# Designing a minibinder against TodT

The target is the response regulator protein TodT from Gimesia.

Target sequence: MNMDNLFPDIFLIDDDDAIRNSTSALLNSQGISVIQFNSAEDFLSRTDNTIRGCVISDFHMKEGLNGIDLLKRMQMSDYQLPVIIISGSLTEPDKVEAIASGAYAILEKIDLPQCLLKLINAALNETG

Starting sequence of the 68-residue minibinder: SVKEKLLEILEEARRDGISEELYERVRSIIIESGSPKEIKRRIKELAKEPHPPPEIDLYFNIMVALLQ

Modelled complex:
Amino acid sequence: MNMDNLFPDIFLIDDDDAIRNSTSALLNSQGISVIQFNSAEDFLSRTDNTIRGCVISDFHMKEGLNGIDLLKRMQMSDYQLPVIIISGSLTEPDKVEAIASGAYAILEKIDLPQCLLKLINAALNETG
Amino acid sequence: SVKEKLLEILEEARRDGISEELYERVRSIIIESGSPKEIKRRIKELAKEPHPPPEIDLYFNIMVALLQ
């Protein structure tokens, strides 16, 4: 990572190309660079526990690991950054399990355009 | 309701600069369509068009995702 990058890295994981690209574009319009991944496996294979910043991950991914699986893998590998889980229709037990597995917060998809930036800033302040 | 949630998203898109023409087209789709499936199909068709500013595409993609 270039030492003159002043904003923390934002890692975005979502297998919906349209959502992932438009979420990235929204953050880019606010001066925030985003590193994109189309699966939890891709993220885990290309990162390690030295990364800092914030992870934003969809919960439901068509194939492979879901958001709770990701949280558990990150905990087992001792990652040290907050994870925000994006949800469209998460059950209450799944929400409870996500928080118990270390999620910083769960953000409903309807709230993405209005709330994501504030939540990222809150997450970075809590750990950073 | 689903319609109420979609209309809330559309109003936020209006604040973020959706054109008046596009706003009215989407509003009509939400109010006049008889089923969530039909709303989804028609919003996806609109989303294939270019829509400045880029936040508008996110709003449409969220609407489509909520109708799954």

Every structure and binding effect described here is predicted by computation, not measured.

## 1. What does aspartate do at position 55?

Glu55Asp is expected to be a weaker binder. Glu55, in the binder's fourth helix, only grazes the target's Leu26, yet the variant has no reliable placement on the target. So faint a contact does not explain the loss.

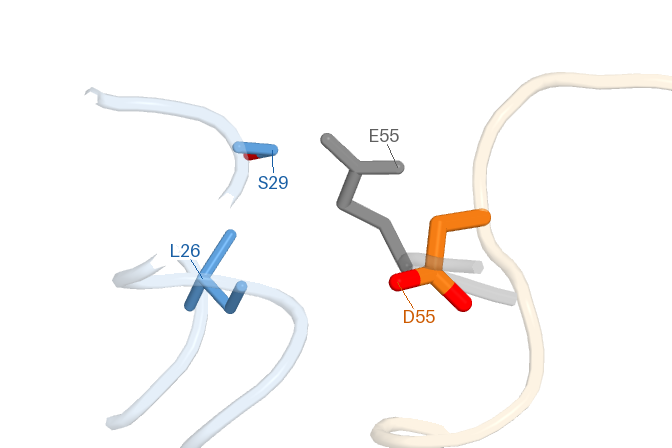
Glu55Asp near the target's Leu26 and Ser29, with the old side chain in gray, the new one in orange and target residues in blue. Dashes in these pictures mark polar contacts in a single prediction; only those that persist from model to model count as bonds in the text.

## 2. What happens with glycine at position 61?

Asn61Gly is predicted to diminish binding. Asn61, also in helix 4, hydrogen-bonds to the target's Ser22 and to the backbone of Ala18, while resting against Ala18 and Ile19. Glycine has no side chain to do either job and tends to loosen helices, which may be why the variant's position is uncertain.

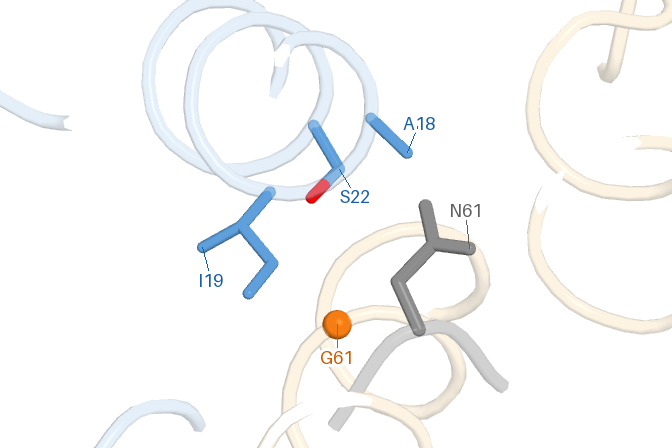
Asn61Gly beside the target's Ala18, Ile19 and Ser22.

## 3. How does arginine fare at the same site?

Asn61Arg is expected to be a much weaker binder, with no dependable docking arrangement. Arginine can donate hydrogen bonds, but from the end of a long, charged side chain. The site probably suits asparagine's short amide, which reaches the target's Ala18 backbone and Ser22 together.

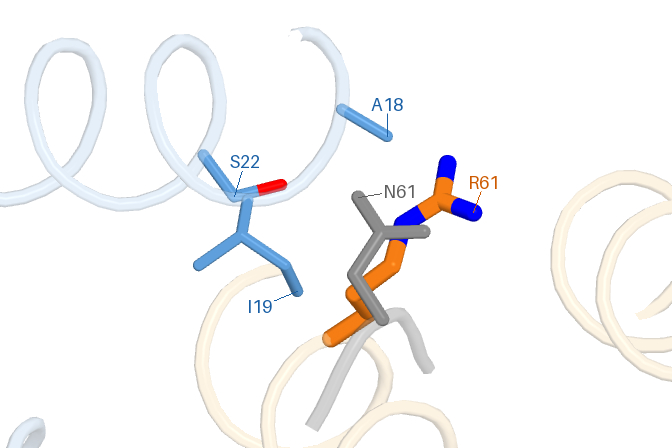
Arginine in place of Asn61, with the target's Ala18, Ile19 and Ser22.

## 4. What does proline do at position 58?

Leu58Pro is predicted to diminish binding sharply. Leu58 extends from helix 4 to pack against the target's Ser22, Leu26 and Pro113, and with proline no clear binding mode emerges. Proline lacks both leucine's reach and a backbone NH, so it probably gives up packing and disturbs the helix.

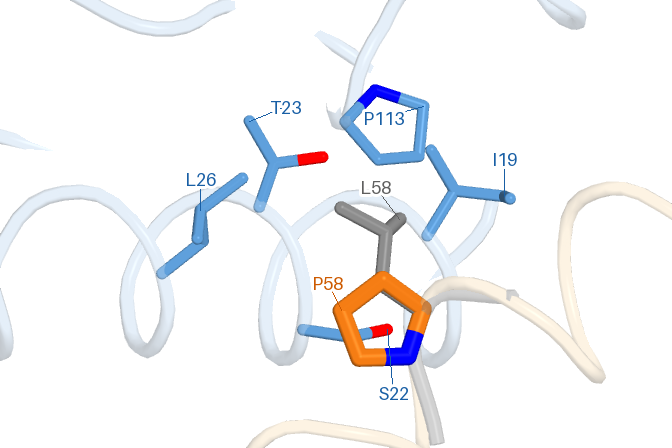
Leu58Pro overlaid on the parent's pose, among the target's Ile19, Ser22, Thr23, Leu26 and Pro113.

## 5. How does leucine compare with glutamate at position 55?

Glu55Leu is expected to be a far weaker binder. A hydrophobic side chain might seem a natural partner for the target's Leu26, which Glu55 brushes, but the complex becomes poorly defined. Since aspartate also fares worse, both length and polarity may matter, though the contacts do not show why.

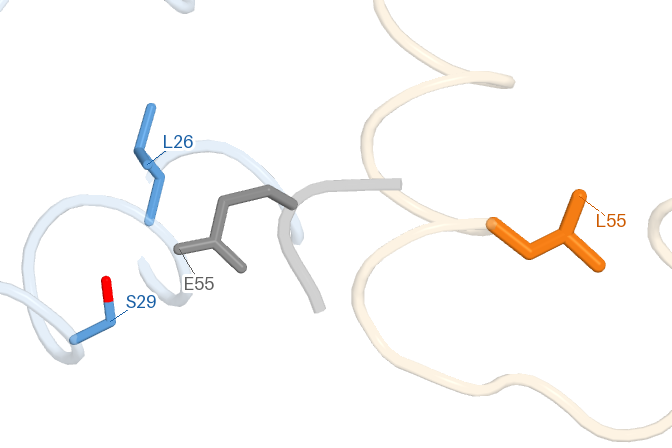
Glu55Leu superimposed on the parent's pose near the target's Leu26 and Ser29.

## 6. What happens with glutamine at position 54?

A large predicted drop in binding follows Pro54Gln. Pro54 lies at the start of helix 4, against the target's Ala25, and the variant cannot be placed with confidence. A flexible, polar glutamine may be a poor replacement for a rigid ring that both starts a helix well and covers a methyl group.

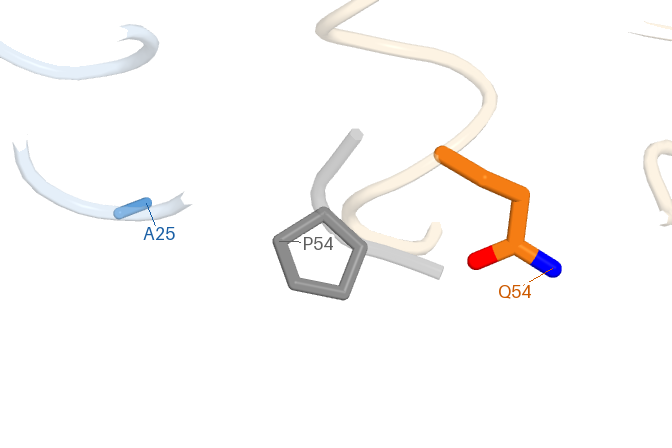
Pro54Gln laid onto the parent's pose beside the target's Ala25.

## 7. What is the effect of aspartate at position 62?

Ile62Asp is predicted to diminish binding greatly. Ile62, on helix 4, nestles against the target's Lys109, Leu112 and Pro113, whereas the variant finds no convincing fit. Despite the nearby lysine, this patch appears to favor hydrophobic contact, and burying a carboxylate there would be costly.

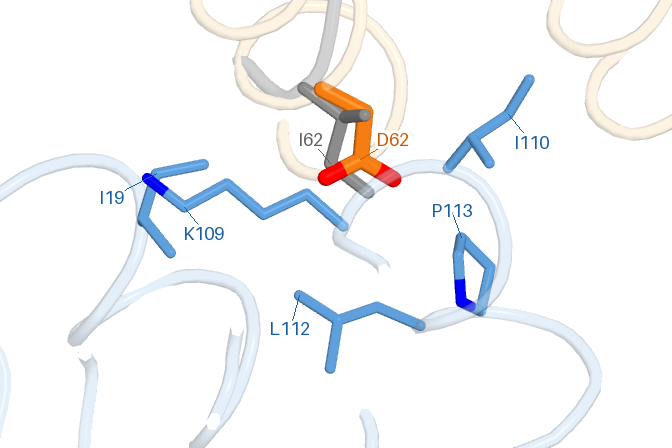
Ile62Asp overlaid on the parent's pose, with the target's Ile19, Lys109, Ile110, Leu112 and Pro113.

## 8. How does glutamine fare at position 58?

Leu58Gln is expected to be a much weaker binder, and its orientation on the target is unresolved. Glutamine is close to leucine in size and comfortable in a helix. The likely trouble is its polar amide, placed where leucine meets the target's nonpolar Leu26 and Pro113.

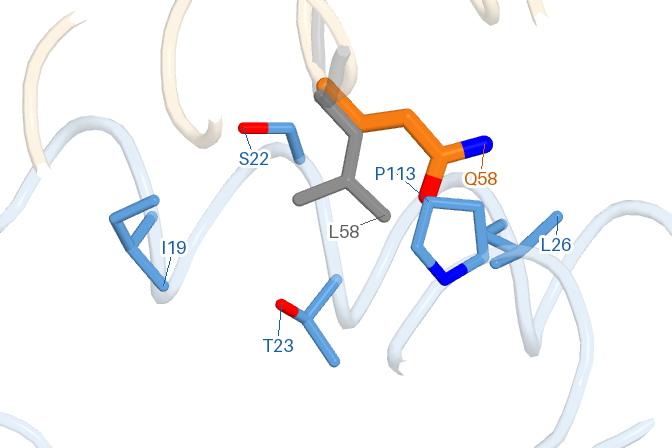
Leu58Gln superimposed on the parent's pose, amid the target's Ile19, Ser22, Thr23, Leu26 and Pro113.

## 9. What does glutamate do at position 57?

Asp57Glu is predicted to boost binding. Asp57, on helix 4, hardly reaches the target's Ser22, while glutamate, one methylene longer, packs against it. The added reach and glutamate's greater preference for helices may both help. This variant becomes the parent sequence.

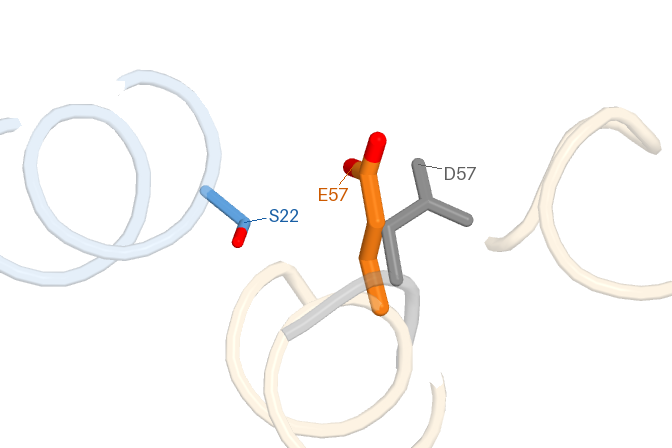
Asp57Glu next to the target's Ser22.

## 10. How does isoleucine compare with leucine at position 58?

Leu58Ile is expected to be a weaker binder. In the new parent sequence, Leu58 is surrounded by the target's Ile19, Ser22, Thr23, Leu112 and Pro113, but with isoleucine the docking is uncertain. The two side chains are isomers, so shape probably matters: isoleucine branches next to the backbone, leucine farther out.

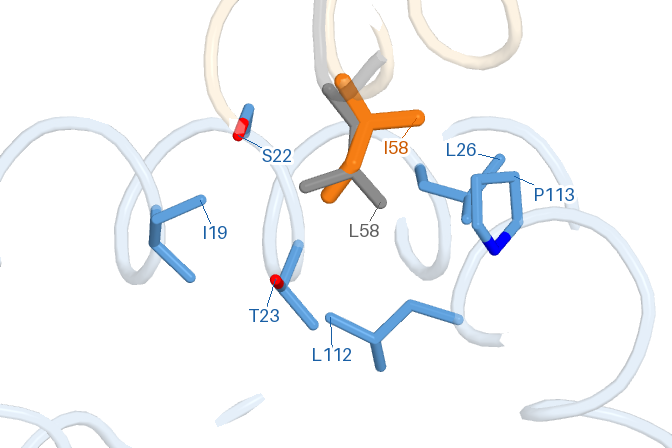
Leu58Ile among the target's Ile19, Ser22, Thr23, Leu26, Leu112 and Pro113.

## 11. What happens with phenylalanine there?

Leu58Phe is predicted to diminish binding steeply, leaving no trustworthy arrangement of the two proteins. The rigid ring may be too bulky for the space leucine fills between the target's Ile19, Thr23 and Pro113. Together, the four substitutions here suggest that the site selects for shape as well as hydrophobicity.

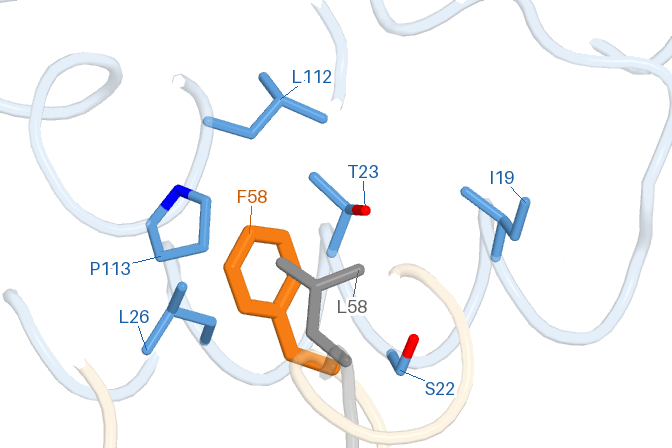
Phenylalanine in place of Leu58, with the target's Ile19, Ser22, Thr23, Leu26, Leu112 and Pro113.

## 12. How does glutamine at position 54 fare alongside Glu57?

On this background too, Pro54Gln is expected to be a far weaker binder. Pro54 now contacts the target's Leu26 as well as Ala25, and the variant again lacks a well-defined placement. The repeat supports the inference that a compact, rigid, nonpolar residue suits this spot.

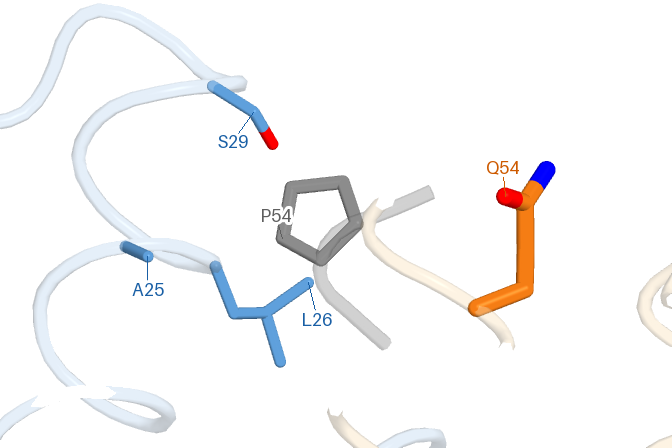
Pro54Gln laid onto the parent's pose near the target's Ala25, Leu26 and Ser29.

## 13. What does serine do at binder position 16?

Asp16Ser is expected to be a stronger binder. The binder's Asp16, in helix 1, only skims the target's Pro113 and Gln114. Serine hydrogen-bonds to Gln114, and the binder's nearby Glu12 gains contact with the target's Ile110. The benefit could come from these contacts or from removing a negative charge. Ser16 joins Glu57 in the parent sequence.

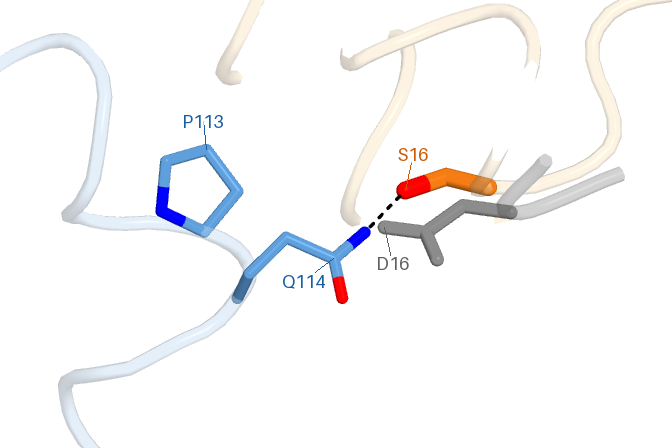
The binder's Asp16Ser beside the target's Pro113 and Gln114.

## 14. What is the effect of arginine at position 12?

Glu12Arg is predicted to boost binding. Like glutamate, arginine reaches from helix 1 to lie against the target's Ile110, but it also forms a salt bridge with Asp111. Reversing the charge probably turns a repulsion into an attraction while keeping the packing. Arg12 is carried forward.

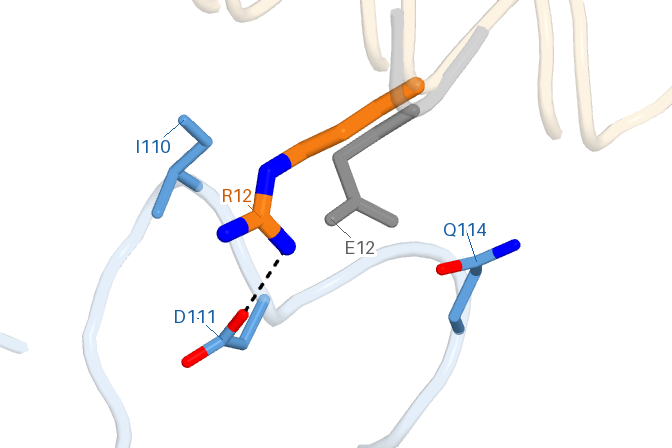
Glu12Arg with the target's Ile110, Asp111 and Gln114.

## 15. How does glycine compare with serine at position 16?

Ser16Gly leaves predicted binding about the same. The hydrogen bond to the target's Gln114 disappears, and glycine makes no lasting contact in its place. That bond therefore seems dispensable, and the earlier gain may owe more to removing aspartate. The parent sequence keeps Ser16.

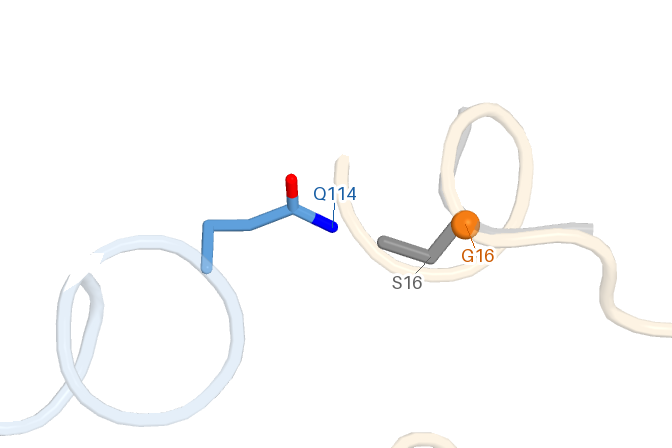
Ser16Gly near the target's Gln114.

## 16. What happens with leucine at position 52?

Pro52Leu is expected to be a stronger binder. Position 52 sits in the loop before helix 4, and neither residue makes steady contact with the target, so contacts do not explain the gain. A change in the loop's shape or flexibility is one possibility. The substitution is kept.

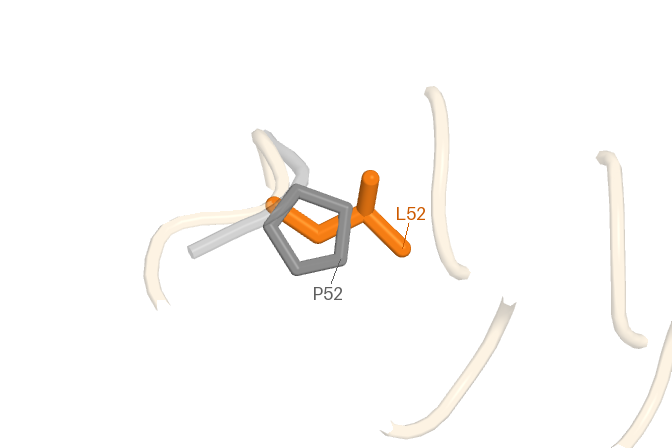
Pro52Leu, with no target residue close enough to be drawn.

## What does TodT want from a binder?

The best design overall is Glu12Arg/Asp16Ser/Pro52Leu/Asp57Glu. It is expected to be a much stronger binder than the starting design, and its interface is modelled with confidence.

Final sequence: SVKEKLLEILERARRSGISEELYERVRSIIIESGSPKEIKRRIKELAKEPHLPPEIELYFNIMVALLQ

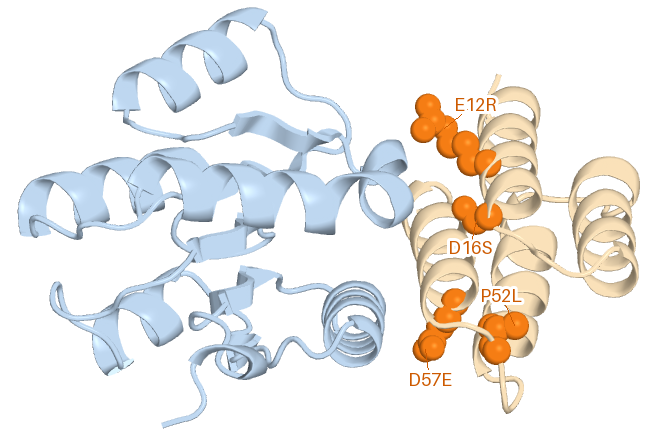
The final complex, with the target in pale blue, the binder in pale orange and side chains that differ from the start as orange spheres.

The predictions favor an interface carried by the binder's helix 4. Leucine suits position 58, among the target's Ile19, Ser22, Thr23, Leu112 and Pro113. Hydrophobic Ile62 covers the target's Ile19, Lys109 and Pro113, and the short amide of Asn61 hydrogen-bonds to Ser22 and the Ala18 backbone. Proline is favored at 54, against the target's Ala25 and Leu26, and glutamate at both 55 and 57. Tyr59 also touches the target's Pro113, though no substitution tests it.

On helix 1, the binder's Glu8, Ile9 and Arg12 gather around the target's Ile110, and the predictions favor a long, positive side chain at 12 to pair with Asp111. They also prefer a small, neutral residue at binder position 16 and, away from the interface, leucine over proline at 52.

The predictions argue against polar or charged replacements for Pro54, Leu58 and Ile62, against proline, β-branching or an aromatic ring at 58, and against glycine or arginine at 61. They also disfavor shortening Glu55 or making it hydrophobic, even though it scarcely meets the target.